Nanobody mutations at the surface of a DUF1877 protein

The surface this nanobody covers is made mostly of loops, which carry aromatic side chains, several glycines and a few charged residues. It belongs to the target, a DUF1877 domain-containing protein from Actinomycetes.

Target sequence: MGMTWDGWALTGAEASAVRADPESIWERLNADRTSPSAVDLDKAWHGIHWLLTGDPWTTEGPLASVIFGGEELDGNFGYGPPRLLDPSGVAAIAAALADVDPTTLRARFDPAAMASAEVYPDIWDDADSFAGYLAPNFVAVKEFYRAAAERGQWVLQLLH

Starting nanobody: QVQLQESGGGLVQAGGSLRLSCAASGSTSGIAAMGWYRQAPGKQRELVAVILGELINYADSVKGRFTISRDNAKNTVYLQMDSLRPEDTAVYYCNAVDSKYPDEDYWGQGTQVTVSS

All structures and binding effects described here are computed, not measured. Numbering is sequential along each chain, without an antibody scheme. Each trial mutates the baseline, meaning the best binder so far.

Q: Binder Gly53 grazes target Trp57, and binder Ser99 hydrogen-bonds to the backbone of target Asp122 through both side chain and backbone. What do p.Gly53Ala and p.Ser99His do?

A: Computed binding goes down sharply. Ala53 rests on Trp57, while His99 loses the side-chain bond to Asp122, bonds to target Glu118 and presses against target Tyr120. Histidine may be too bulky here, although the mutations are not separated.

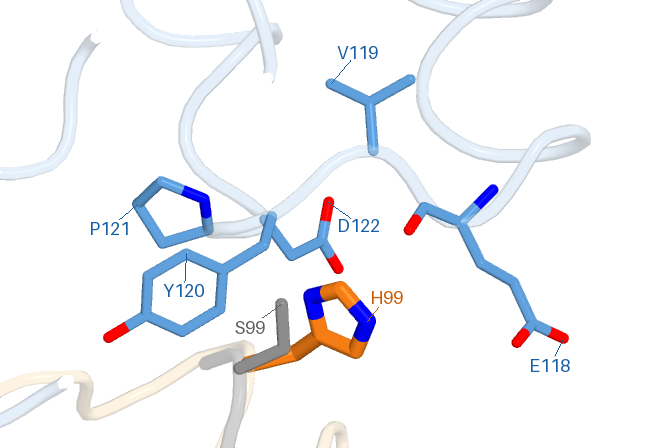
Binder p.Ser99His beside target Glu118, Tyr120 and Asp122, with the old side chain gray, the new one orange and target residues blue. Dashes in these pictures mark polar contacts in a single prediction; the text follows the consensus of the predictions, so the two can differ.

Q: Binder Glu54 lies against target Trp57. What follows from p.Glu54Ile?

A: The modelled interaction is essentially unchanged, so the baseline stays. Isoleucine lies against the same ring, suggesting that this contact does not need a charge.

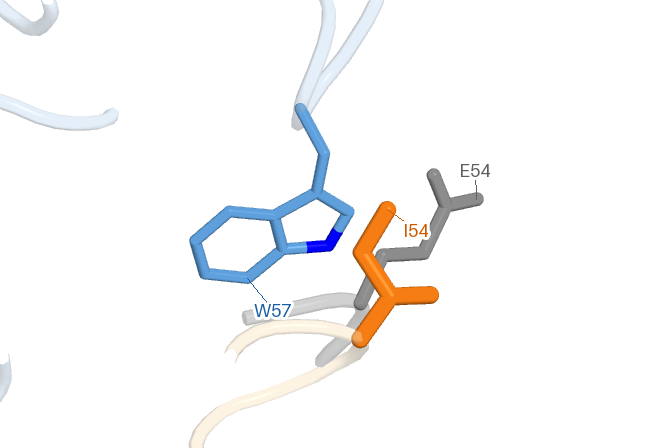
Binder p.Glu54Ile beside target Trp57.

Q: Binder Ala33 touches target Met3, and binder Asp103 forms a salt bridge with target Lys43. How do p.Ala33Ile and p.Asp103Gln fare?

A: The modelled interaction gets weaker. Ile33 additionally reaches target Tyr79 and Tyr120, but Gln103 only brushes target Met1. The lost salt bridge, the extra bulk at position 33, or both could be responsible.

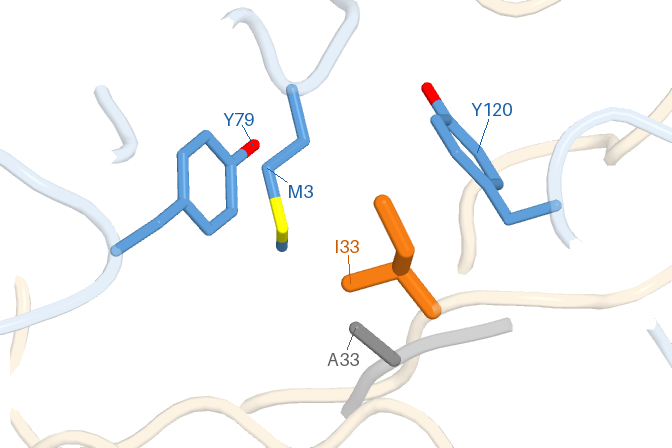
Binder p.Ala33Ile among target Met3, Tyr79 and Tyr120.

Q: Binder Asn57 bonds to the backbone of target Gly78 and touches Gly80, while binder Lys100 leans on target Asp122. What happens with p.Asn57Ser and p.Lys100Arg?

A: Computed binding goes up, and both mutations enter the baseline. Ser57 hydrogen-bonds to target Asn76, and Arg100 stays against Asp122. A shorter polar side chain may fit this glycine-rich loop better, but arginine could also contribute.

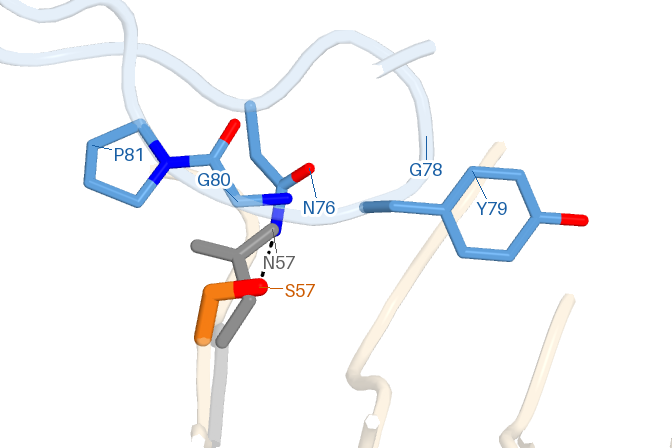
Binder p.Asn57Ser near target Asn76, Gly78 and Gly80.

Q: Binder Leu52 contacts target Met3 and Trp57, the latter also grazed by binder Gly53. Binder Pro102 sits against target Lys43, Tyr120 and Pro121. What comes of p.Leu52Lys, p.Gly53His and p.Pro102Trp?

A: The modelled interaction gets much weaker. The binder cannot be placed reliably, so contacts cannot explain the result. A charge in a nonpolar patch and the added ring bulk are plausible causes.

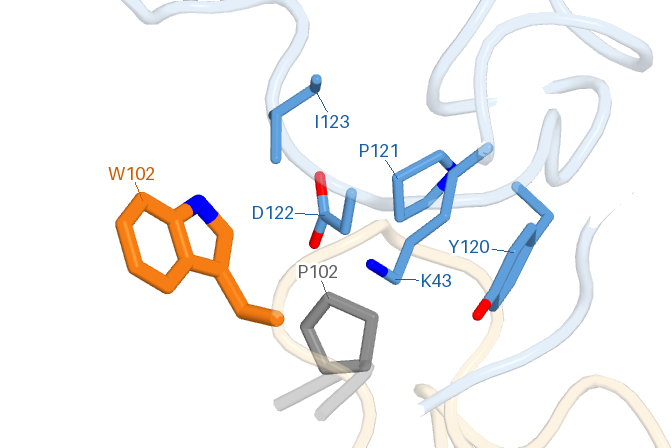
Binder p.Pro102Trp, laid onto the earlier pose, near target Lys43, Tyr120 and Pro121.

Q: Binder Ala33 touches target Met3, and binder Pro102 supplements its packing with a backbone bond to target Gly2. What do p.Ala33Ile and p.Pro102Asn bring?

A: Computed binding goes down. Ile33 adds target Tyr120, but Asn102 gives up proline's contacts and merely skims target Met1. That loss may matter, though Ile33, present in an earlier weaker variant, is also suspect.

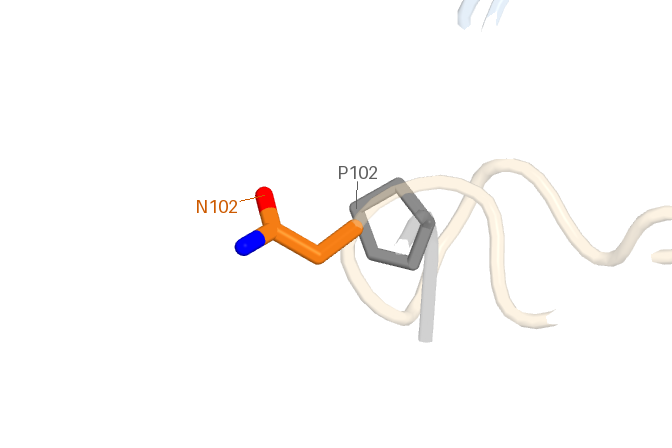
Binder p.Pro102Asn, with the old binder laid onto the new pose and no target residue near enough to draw.

Q: Binder Ala32 meets target Tyr120, binder Leu52 meets target Met3 and Trp57, and binder Val97 meets target Tyr79 and Tyr120. How do p.Ala32Pro, p.Leu52Ile and p.Val97Pro compare?

A: Computed binding goes down steeply. Both prolines touch Met3 and Ile52 adds Tyr79, but Pro97 leaves the tyrosines and binder Ser99 loses its side-chain bond to target Asp122. Proline restricts the backbone and may distort these loops.

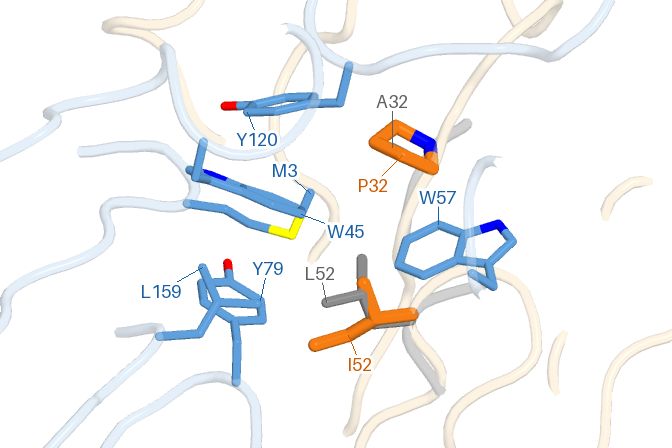
Binder p.Leu52Ile and p.Ala32Pro among target Met3, Trp57, Tyr79 and Tyr120.

Q: The hydroxyl of binder Ser99 bonds to the backbone of target Asp122. What does p.Ser99Thr do alone?

A: The modelled interaction gets far weaker. Thr99 keeps the bond between backbones but loses the hydroxyl's bond, and now contacts target Tyr120 and Pro121. Threonine adds only a methyl group, so this spot probably has little room for branching.

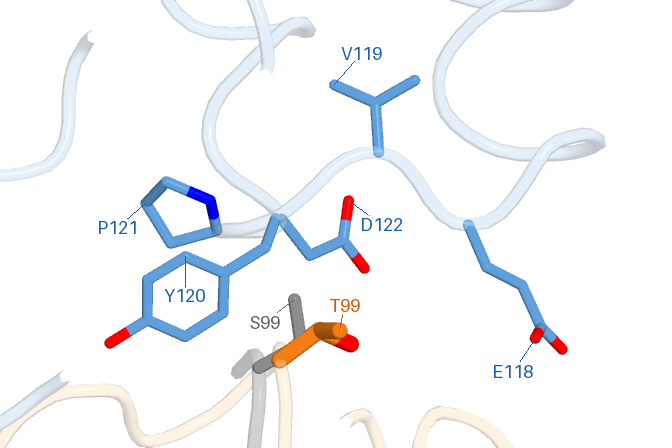
Binder p.Ser99Thr beside target Tyr120, Pro121 and Asp122.

Q: Binder Ala33 and Leu52 share target Met3, Leu52 also touches target Trp57, and binder Ser99 bonds to target Asp122. What follows from p.Ala33Thr, p.Leu52Tyr and p.Ser99Gly?

A: Computed binding goes down, and the binder shifts position. Thr33 keeps Met3, while Tyr52 gains target Tyr120 and a bond to the backbone of target Glu118. Gly99 has no hydroxyl to offer Asp122, a possible cause that this trial does not isolate.

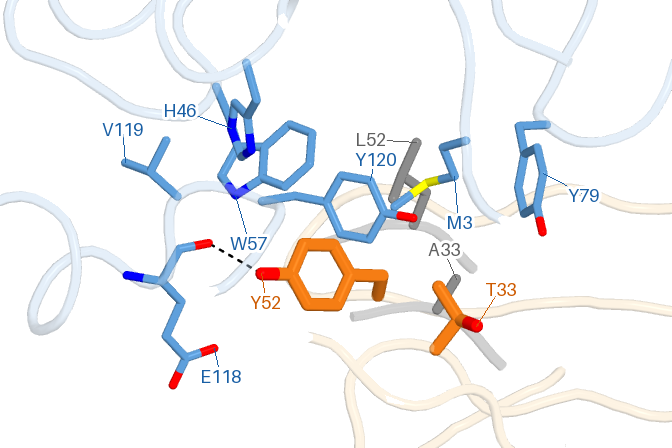
Binder p.Leu52Tyr and p.Ala33Thr near target Met3, Trp57, Glu118 and Tyr120.

Q: Binder Val50, Glu54 and Ser99 contact target Tyr79, Trp57 and Asp122, respectively. What is the effect of p.Val50Ser, p.Glu54Ile and p.Ser99Thr?

A: A much weaker modelled interaction results. Ser50 trades Tyr79 for a bond to the backbone of target Gly78, Ile54 stays on Trp57, and Thr99 again lacks the side-chain bond. Given its effect alone, Thr99 probably explains much of the drop.

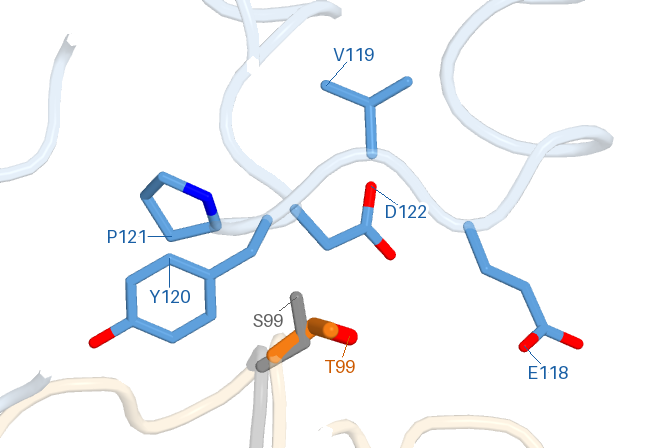
Binder p.Ser99Thr alongside target residues Glu118 through Asp122.

Q: Binder Val50 rests against target Tyr79. How does p.Val50Thr fare?

A: The modelled interaction gets stronger, and Thr50 joins the baseline. It keeps Tyr79 and adds a hydrogen bond to the backbone of target Gly78. Threonine resembles valine in shape, which likely lets it preserve the packing while supplying a hydroxyl.

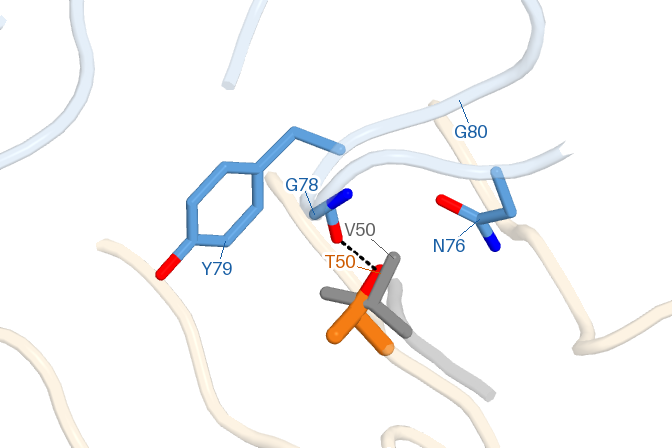
Binder p.Val50Thr beside target Gly78 and Tyr79.

Q: Binder Ala59 hardly reaches target Asn76, and binder Ser99 bonds to target Asp122. What do p.Ala59Val and p.Ser99Asp change?

A: Computed binding goes down. Val59 remains peripheral. Asp99 preserves serine's hydrogen bonding but puts a negative charge next to Asp122, so repulsion is the likely cost, despite a new salt bridge between binder Arg100 and target Asp125.

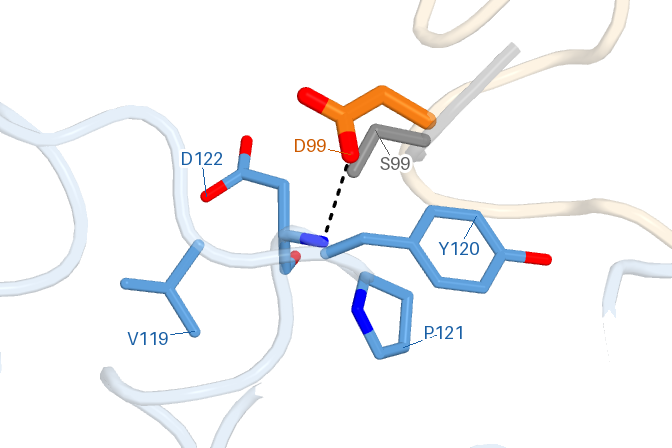
Binder p.Ser99Asp near target Tyr120, Pro121 and Asp122.

Q: Binder Leu52 now contacts target Met3, Trp45, Trp57 and Tyr79. Binder Leu55 touches target Trp57 and Phe68, and binder Asn95 skims target Tyr79. What happens with p.Leu52Met, p.Leu55Phe and p.Asn95Trp?

A: Computed binding holds about level, and the baseline is kept. Met52 exchanges Trp45 for target Leu159, Phe55 adds target Thr59, and Trp95 settles on Tyr79. Binder Ala33 and Thr50 lose packing, which may offset the gains.

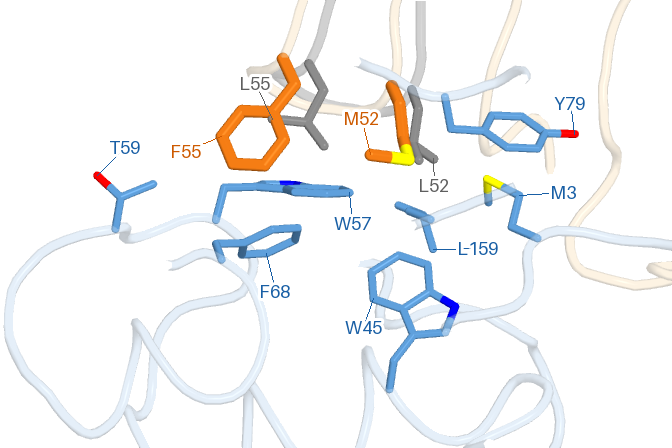
Binder p.Leu52Met and p.Leu55Phe among target Trp57, Thr59, Phe68 and Leu159.

Q: Binder Leu52 occupies that same nonpolar patch, and binder Glu54 lies on target Trp57. What comes of p.Leu52Phe and p.Glu54Gly?

A: The modelled interaction stays about the same, and neither mutation is adopted. Phe52 touches target Met3, His46, Trp57 and Tyr120. Gly54 nearly loses Trp57 and binder Ser99 loses its side-chain bond, so gains and losses may cancel.

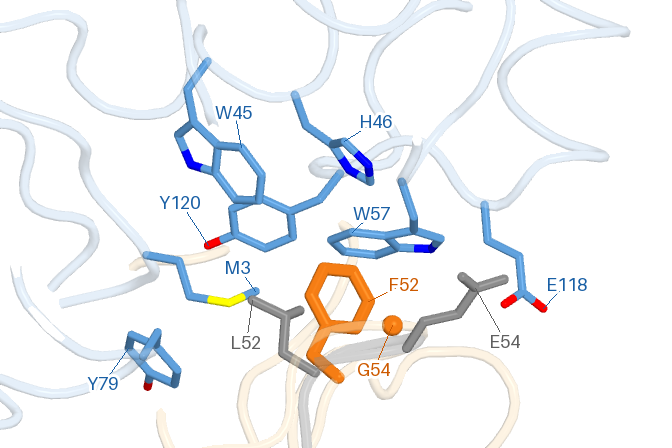
Binder p.Leu52Phe and p.Glu54Gly near target Met3, His46, Trp57 and Tyr120.

Q: Binder Ser57 bonds to target Asn76 and Gly80, binder Ser99 bonds to target Asp122, and binder Glu104 brushes target Met1. How do p.Ser57Pro, p.Ser99His and p.Glu104Leu fare?

A: Computed binding goes down a long way. Pro57 replaces its hydrogen bonds with packing against target Tyr79 and Gly80, His99 presses on target Glu118, Tyr120 and Asp122, and Leu104 finds no lasting partner. Removing both serine hydroxyls is a likely cause.

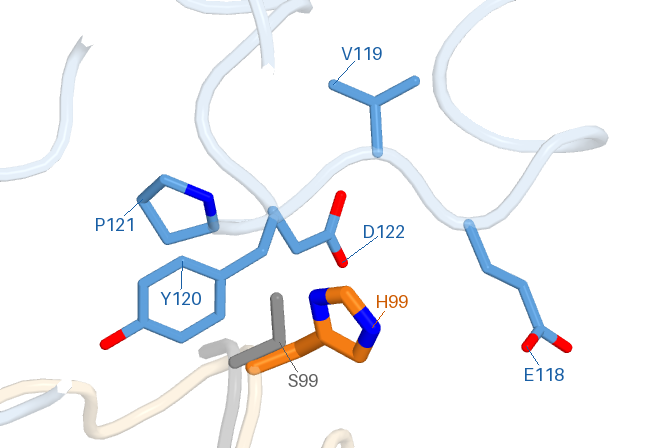
Binder p.Ser99His beside target Glu118, Tyr120 and Asp122.

Q: Binder Leu52 still contacts target Met3, Trp45, Trp57 and Tyr79. Binder Leu55 touches target Trp57 and Phe68, and binder Asn95 grazes target Tyr79. What follows from p.Leu52Phe, p.Leu55Pro and p.Asn95Leu?

A: Computed binding goes up, and all three enter the baseline. Phe52 swaps Trp45 for target Leu159, Pro55 keeps only Trp57, and Leu95 still just grazes Tyr79. The backbone of target Gly2 now bonds to binder Asp105 instead of binder Pro102. Phenylalanine may fit better beside a stiffening proline, but no single mutation can be credited.

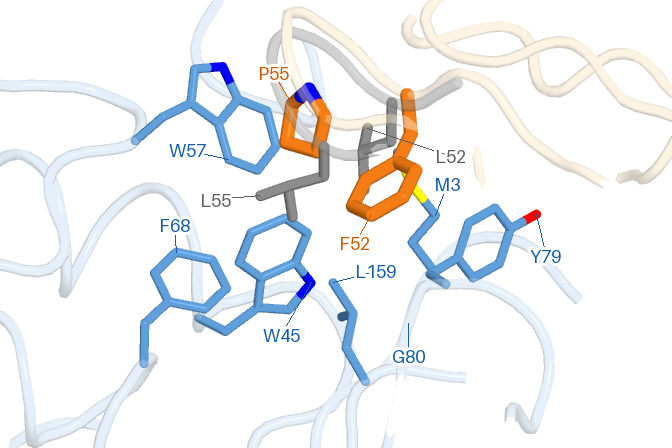
Binder p.Leu52Phe and p.Leu55Pro among target Met3, Trp57, Tyr79 and Leu159.

Q: Binder Asp105 touches target Met1 and bonds to the backbone of target Gly2. What does p.Asp105Arg do?

A: The modelled interaction gets much weaker. Arg105 leaves both partners and hydrogen-bonds to target Tyr79, while binder Phe52 moves off target Tyr79 and Leu159. A short acidic side chain probably suits the target's amino terminus better than a long positive one.

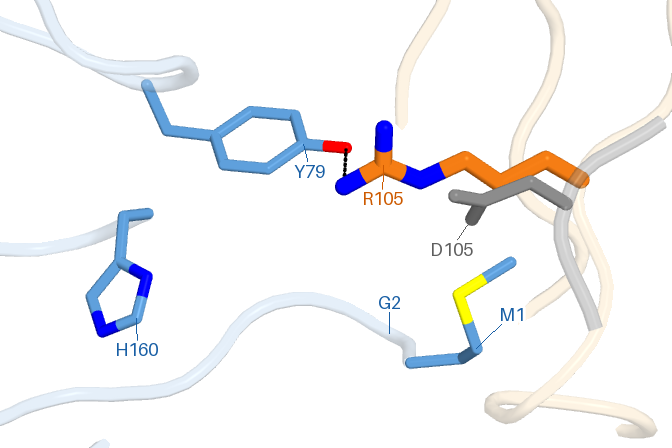
Binder p.Asp105Arg near target Met1, Gly2 and Tyr79.

The best design overall carries p.Val50Thr, p.Leu52Phe, p.Leu55Pro, p.Asn57Ser, p.Asn95Leu and p.Lys100Arg. Its modelled interaction is far stronger than the starting nanobody's, and its interface is predicted with confidence.

Final nanobody: QVQLQESGGGLVQAGGSLRLSCAASGSTSGIAAMGWYRQAPGKQRELVATIFGEPISYADSVKGRFTISRDNAKNTVYLQMDSLRPEDTAVYYCLAVDSRYPDEDYWGQGTQVTVSS

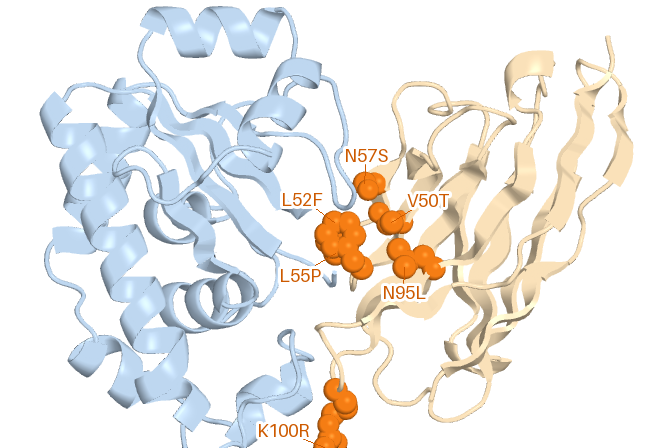
The whole final complex, with the target pale blue, the binder pale orange and side chains that differ from the start as orange spheres.

In the binder's CDR2 loop, the predictions favor small hydroxyl side chains facing target Asn76 through Gly80. Threonine at binder position 50 is supported on its own, and serine at 57 together with Arg100. Binder position 52 appears to suit a large nonpolar side chain against target Met3, Trp57 and Tyr79, with phenylalanine favored in the company of binder Pro55 and Leu95. Position 54 is tolerant.

In the binder's CDR3 loop, the predictions favor keeping small, uncharged Ser99 against target Asp122, and acidic Asp105 against target Met1 and Gly2. Binder Pro102 and Asp103, both beside target Lys43, also seem worth keeping, on evidence from combined mutations. The clearest things to avoid in the binder are threonine at 99 and arginine at 105, followed less certainly by histidine, aspartate or glycine at 99, isoleucine at 33, lysine at 52 and prolines at 32, 57 or 97.